The target is a DUF3343 domain-containing protein from Clostridium.

Target sequence: MDKYYILVFNNTHEAMKAESVCKSEKIKPTMMPTPSYITKSCGISLKVDEIQFKNVKELINNEKFTIKSIYLKDKTSYCEVSI

Starting antibody Fv, numbered sequentially along each chain: VH: QVQLTESGPGLVAPSQSLSITCTVSGFSLSDYSVHWVRQPPGKGLEWLVVIESGGSTYYNSALKSRLSISKDNSKSQVFLKMNSLQTDDTAMYYCARLTLETYWGQGTTLTVSS VL: DIELTQSPATLSVTPGDSVSLSCRASQSIYSYLHWYQQKSHESPRLLIKYASTLESGIPSRFSGSGSGTDFTLSINSVETEDFGMYFCQQPYSYPRTFGGGTKLEIK

In silico complex, binder last:
Amino acid sequence: MDKYYILVFNNTHEAMKAESVCKSEKIKPTMMPTPSYITKSCGISLKVDEIQFKNVKELINNEKFTIKSIYLKDKTSYCEVSI
Amino acid sequence: QVQLTESGPGLVAPSQSLSITCTVSGFSLSDYSVHWVRQPPGKGLEWLVVIESGGSTYYNSALKSRLSISKDNSKSQVFLKMNSLQTDDTAMYYCARLTLETYWGQGTTLTVSS
Amino acid sequence: DIELTQSPATLSVTPGDSVSLSCRASQSIYSYLHWYQQKSHESPRLLIKYASTLESGIPSRFSGSGSGTDFTLSINSVETEDFGMYFCQQPYSYPRTFGGGTKLEIK
Repeated sequence: MDKYYILVFNNTHEAMKAESVCKSEKIKPTMMPTPSYITKSCGISLKVDEIQFKNVKELINNEKFTIKSIYLKDKTSYCEVSI
Repeated sequence: QVQLTESGPGLVAPSQSLSITCTVSGFSLSDYSVHWVRQPPGKGLEWLVVIESGGSTYYNSALKSRLSISKDNSKSQVFLKMNSLQTDDTAMYYCARLTLETYWGQGTTLTVSS
Repeated sequence: DIELTQSPATLSVTPGDSVSLSCRASQSIYSYLHWYQQKSHESPRLLIKYASTLESGIPSRFSGSGSGTDFTLSINSVETEDFGMYFCQQPYSYPRTFGGGTKLEIK
């Protein structure tokens, strides 16, 4: 699918913790540059496949790591999403 | 709109057990953790326990032997039990969702008295 | 367990003063510290999350700083509605813990 989620962070520590937690849960996020239209955030974001997002959402909602925001990329469009 | 509401017995005798229910709306217990926090009159906040979306639980170390937590996702209810109540368990008891956006119940008062 | 030590226990000020409240953790919690306000007969209100992020709807006179073990909540030009209790809380690990609180009261 062309859909995926982008996790955006306030700082590098948040991004590193998120990646570490995801890996310990057998989730393989992909590091990517933060899209240029997102400001006042860490320059590193995590890409999460649509299939894996349910598991990632569970980790965030159980306070295993924190994020600034989440974007859904759908082909040519981006939108911020709430969980 | 997210809401949490505590309900409990109000007054309980020493050595008895407490059972308090947190009823939630506006979100699913299969998606979020719910915490219990208490506050004795005129004192600070004391974290008690959490039940996570998947059912994992973590307890206040000093109270672990007396506490249990469970939930019923289909009824949107979280249940707190505390055994062997003492007068110093008198407090306001809150349930809360403490993730990205925080929500607290209004609290329910428990008085432990003869 | 991570202990949070708040100081001072009580802070007496006149409206218009600027103040700082301290919270110290027994081990590094990085930026994983929240600040709550509690007025009499109310549920706690989140002011600052993750050391320095102002919660939506909180006046800009509140700010947070610090990382590791030493954290500060600052109130620039205290208003009469700011009097009450302030608690720090760590969301770094379980069990979650609160500091003992600082009472902000009118001088």

Every structure and binding effect here is a computed prediction, not a measurement.

The first mutant was heavy L98W, in CDR-H3, where Leu98 only grazed target Glu63. Engagement with the target likely intensified, and this became the working design. Trp98 also only grazed Glu63, but light Tyr32 gained packing against target His13, so the larger ring may have helped indirectly.

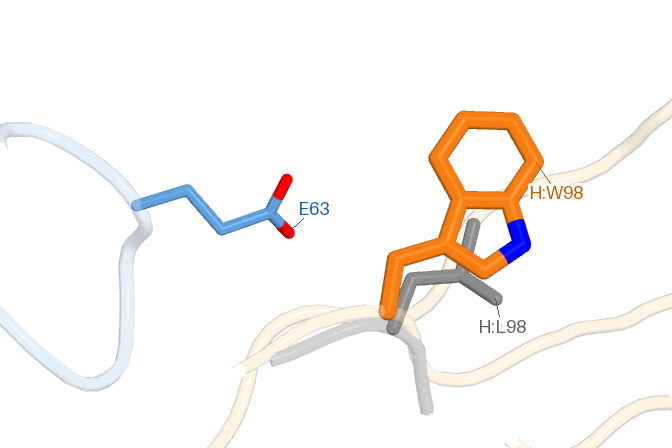
Heavy L98W near target Glu63, with the old side chain gray, the new one orange and target residues blue. In every panel, a dashed line is a polar contact in that particular model; some don't hold up in repeat predictions, and the text doesn't count them.

Light Y30Q replaced a CDR-L1 tyrosine that rested on target His13. Versus the working design, it was predicted to bind far worse. No reliable pose emerged, perhaps because glutamine lacks a flat ring to lay against histidine.

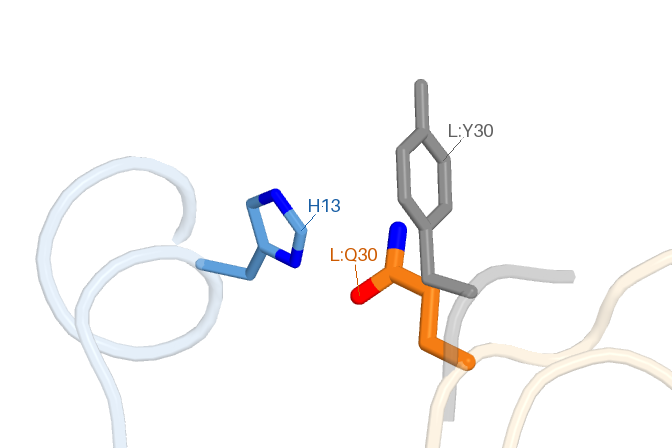
Light Y30Q with target His13.

Heavy S53T changed a CDR-H2 serine that hydrogen-bonded to target Glu58 and Asn62. With it, modelled binding went down sharply. The complex could not be placed with confidence, which the contacts do not explain, since threonine keeps the hydroxyl.

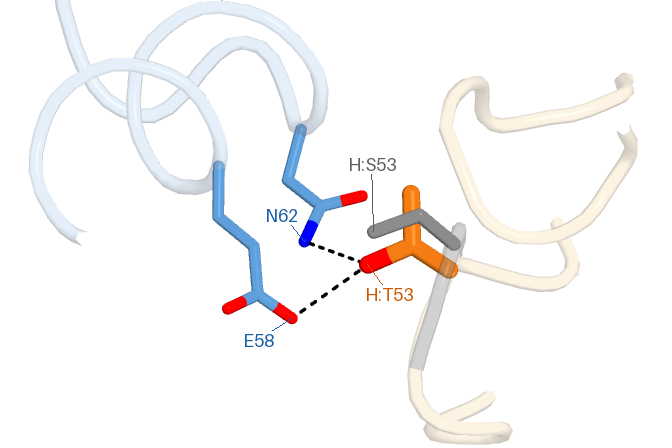
Heavy S53T with target Glu58 and Asn62.

Heavy S53Y/light Y30I replaced both that serine and the tyrosine on target His13. This mutant was a much weaker predicted hit than the working design. It had no dependable pose, and either crowding at heavy 53 or the missing ring at light 30 could have been responsible.

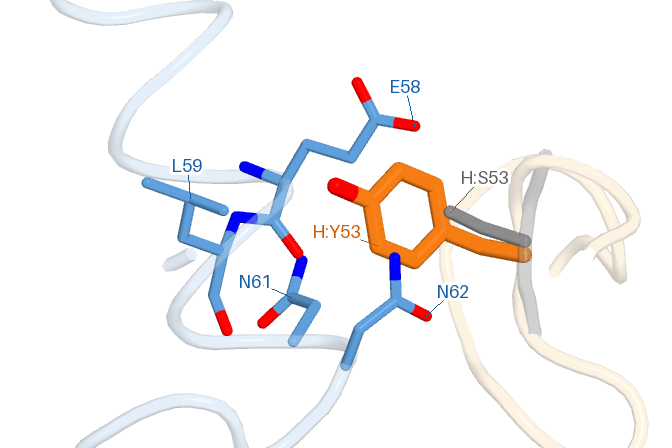
Heavy S53Y, laid onto the earlier design's pose, with target Glu58, Leu59, Asn61 and Asn62.

Light Y92L altered a CDR-L3 tyrosine that just brushed target Lys17. Engagement likely faded. Leu92 held no steady contact, and heavy Thr99 moved its hydrogen bond from the backbone of target Ile60 to that of Asn61. The tyrosine may have helped position the loops.

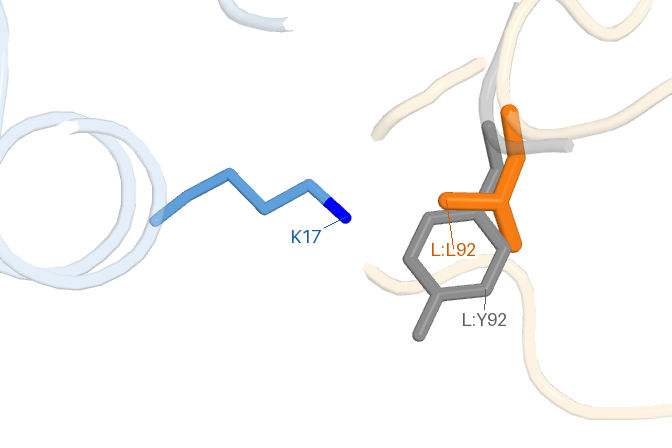
Light Y92L near target Lys17.

Light Y92I put isoleucine in the same spot beside target Lys17. It was predicted to bind far worse than the working design, and its pose was uncertain. Both aliphatic replacements lost ground, suggesting that the ring mattered more than its slight contact implied.

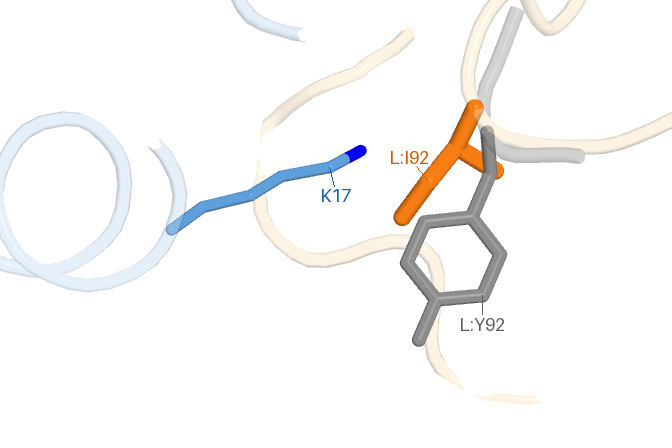
Light Y92I near target Lys17.

Light Y32I replaced the other CDR-L1 tyrosine lying against target His13. Computed binding dropped steeply. No convincing pose was found; a short, branched side chain probably could not cover the same helix surface.

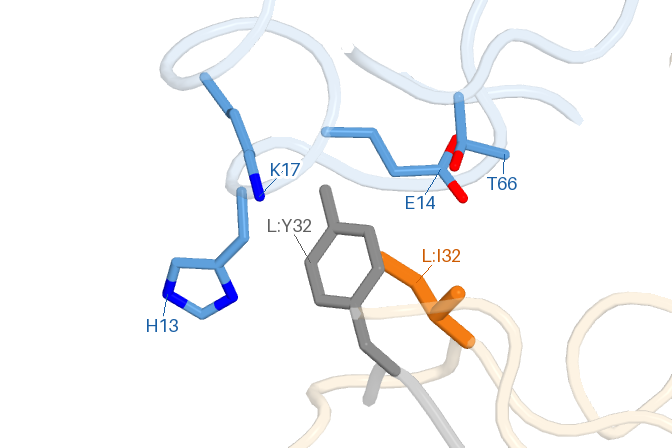
Light Y32I with target His13, Glu14, Lys17 and Thr66.

Heavy Y58F/light Y32R changed that tyrosine again, along with a CDR-H2 tyrosine hydrogen-bonded to target Lys64. The pair made a much weaker predicted hit, without a trustworthy pose. Phenylalanine lacks the bonding hydroxyl and arginine brings positive charge near target Lys17, but their effects could not be separated.

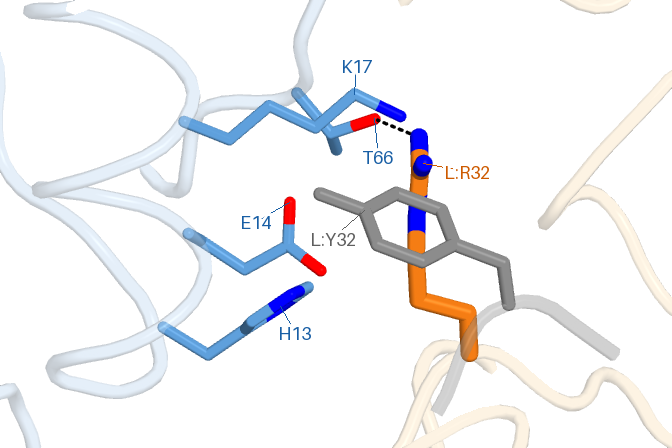
Light Y32R with target His13, Glu14, Lys17 and Thr66.

In heavy Y32W/light R96K, the old CDR-H1 tyrosine had packed against target Asn61 and hydrogen-bonded to the Ile83 backbone, while the CDR-L3 arginine had formed a salt bridge with target Glu63. Engagement likely fell away badly, leaving no settled pose. Tryptophan's bulk or lysine's shorter reach might have been the cause.

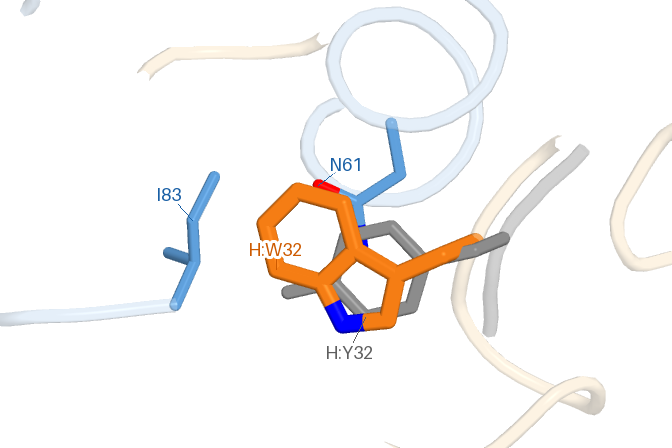
Heavy Y32W with target Asn61 and Ile83.

Heavy G54R/T99S replaced a CDR-H2 glycine that barely reached target Glu58 and a CDR-H3 threonine hydrogen-bonded to the target Ile60 backbone. It was predicted to bind far better and became the working design. Arg54 lay against Glu58 and formed a salt bridge with it, while Ser99 packed against and hydrogen-bonded to target Asn61. Both the charge pairing and the smaller side chain's fit plausibly helped, though neither was tested alone.

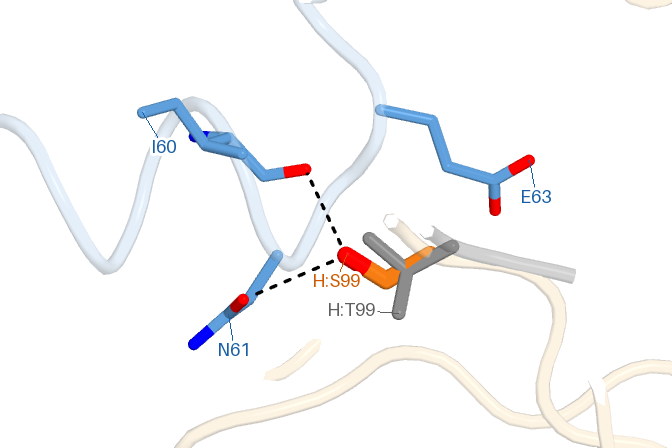
Heavy T99S with target Ile60, Asn61 and Glu63.

Heavy E52Y/light Y30S removed a CDR-H2 glutamate that touched target Asn62 and paired with Lys64, plus the ring on target His13. Expected binding went down a long way. Tyr52 packed against Asn62 and Lys64 but made no salt bridge, and Ser30 hardly reached His13. Both losses may have counted.

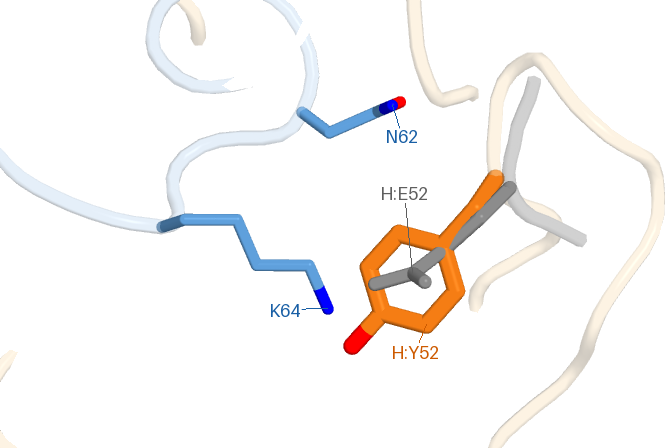
Heavy E52Y with target Asn62 and Lys64.

Heavy Y32P/light Y30F changed the tyrosines resting on target Asn61 and His13, respectively. It was a weaker predicted hit than the working design. Phe30 preserved the His13 packing, but Pro32 only skimmed target Asn61 and Asn62, and heavy Leu100 came away from target Ile60 and Ile67. Proline seemed the likelier culprit, although it was not isolated.

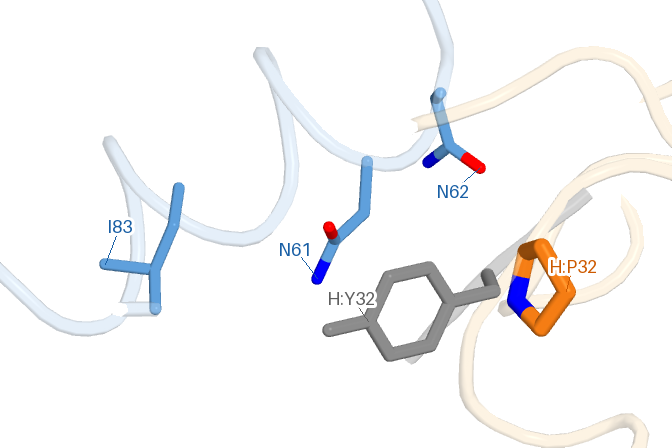
Heavy Y32P with target Asn61, Asn62 and Ile83.

Light Y50S shortened a CDR-L2 tyrosine that leaned on target Thr66. Engagement likely strengthened, and the replacement was carried forward. Ser50 hydrogen-bonded to target Asn10 and Glu14, light Tyr32 gained packing on Glu14, and heavy Ser33 formed a backbone-to-backbone bond with target Asn61. Removing the ring apparently let this polar patch sit closer.

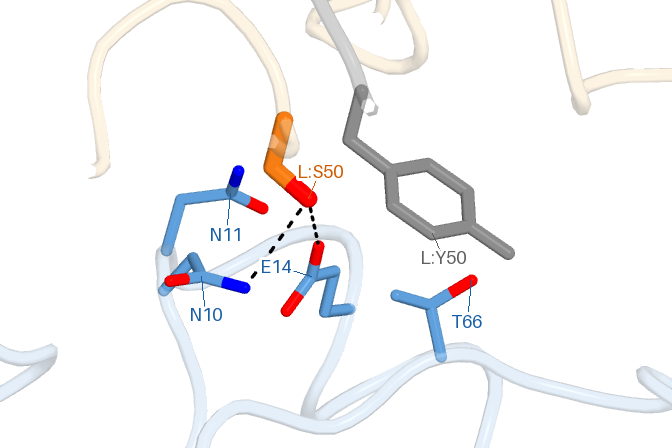
Light Y50S with target Asn10, Asn11, Glu14 and Thr66.

Heavy S53Q lengthened the serine bonded to target Glu58 and Asn62. Versus the working design, it was modelled to bind far worse. Gln53 touched Glu58 but made none of the old hydrogen bonds, and heavy Ser33 lost its backbone bond to target Asn61. The site appeared to need a short hydroxyl side chain.

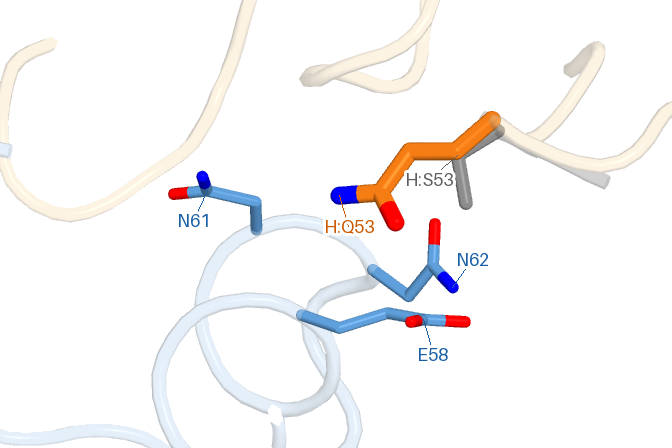
Heavy S53Q with target Glu58, Asn61 and Asn62.

Heavy S53T/E101I revisited that serine and also replaced a CDR-H3 glutamate at the fringe of target Ser82. Predicted binding went up, making this the working design. Thr53 kept the hydrogen bonds to target Glu58 and Asn62 and added packing against both, so threonine was tolerated in this background. Ile101 still scarcely touched Ser82, though shedding a negative charge near the target's C-terminus may have helped.

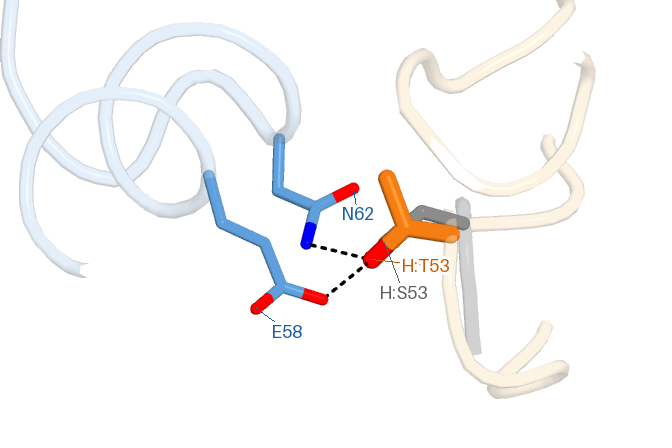
Heavy S53T with target Glu58 and Asn62.

Heavy W98L/light S50Y restored two starting residues, replacing the tryptophan that brushed target Asn61 and Glu63 and the serine bonded to target Asn10 and Glu14. The result was a much weaker predicted hit. Tyr50 returned to target Thr66, Leu98 only grazed Glu63, and heavy Ser33 and Ser99 lost their hydrogen bonds to Asn61. That agreed with the earlier gains from each replacement alone.

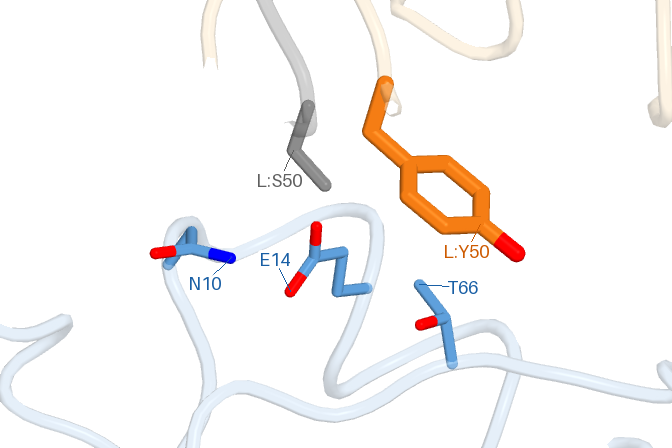
Light S50Y with target Asn10, Glu14 and Thr66.

Heavy D31E extended a CDR-H1 aspartate whose backbone hydrogen-bonded to target Asn61. Engagement likely remained steady, and the working design kept aspartate. Glu31 made the same bond, presumably because a main-chain contact depends little on side-chain length.

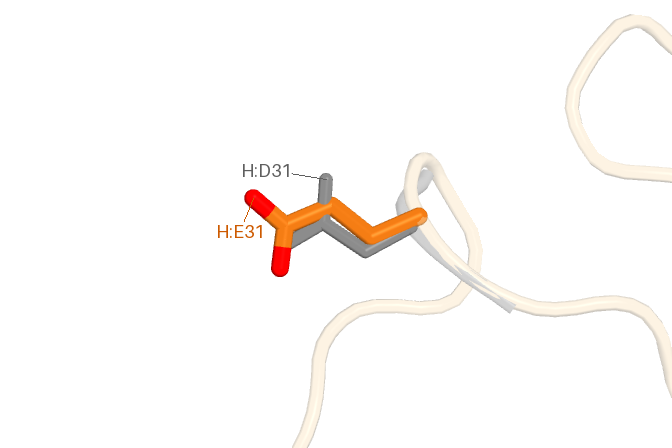
Heavy D31E, with no target residue close enough to be drawn.

Heavy T53S reverted the threonine that packed against and bonded to target Glu58 and Asn62. It was predicted to bind about equally well, and threonine stayed. Ser53 kept the hydrogen bonds without the extra packing. Since this mutant still carried Ile101, the earlier paired gain probably came mostly from E101I.

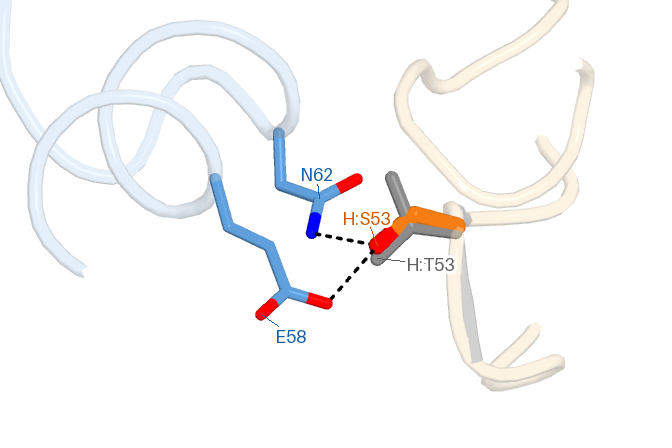
Heavy T53S with target Glu58 and Asn62.

The best design carried heavy S53T/G54R/L98W/T99S/E101I and light Y50S. It had a confidently modelled interface and was predicted to bind far better than the starting antibody.

Final sequence: VH: QVQLTESGPGLVAPSQSLSITCTVSGFSLSDYSVHWVRQPPGKGLEWLVVIETRGSTYYNSALKSRLSISKDNSKSQVFLKMNSLQTDDTAMYYCARWSLITYWGQGTTLTVSS VL: DIELTQSPATLSVTPGDSVSLSCRASQSIYSYLHWYQQKSHESPRLLIKSASTLESGIPSRFSGSGSGTDFTLSINSVETEDFGMYFCQQPYSYPRTFGGGTKLEIK

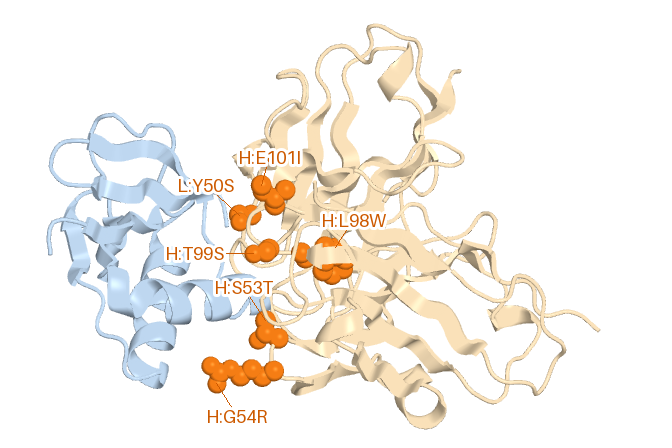
The whole final complex, with the target pale blue, the binder pale orange and side chains that differ from the start as orange spheres.

For this target, the predictions favor a polar network around its stretch from Glu58 to Lys64. That means a short hydroxyl side chain at heavy 53 for target Glu58 and Asn62, with serine the more consistent across backgrounds, and heavy Arg54 and Ser99, supported as a pair, for target Glu58 and Asn61. The best design also retained heavy Glu52 opposite target Lys64, light Arg96 and heavy His35 at target Glu63, heavy Tyr32 on target Asn61, and hydrophobic heavy Leu100 against target Ile67 and Ile83.

On the light side, the predictions favor aromatic rings at 30 and 32 against target His13, and a small polar residue at 50 for target Asn10 and Glu14. Heavy Trp98, light Tyr92 and probably heavy Ile101 were preferred despite little direct contact. They argue against long or bulky side chains at heavy 53, tyrosine at light 50, and giving up the rings at light 30, 32 and 92. Disturbing the salt bridges also looked risky, though that was only tried alongside other replacements.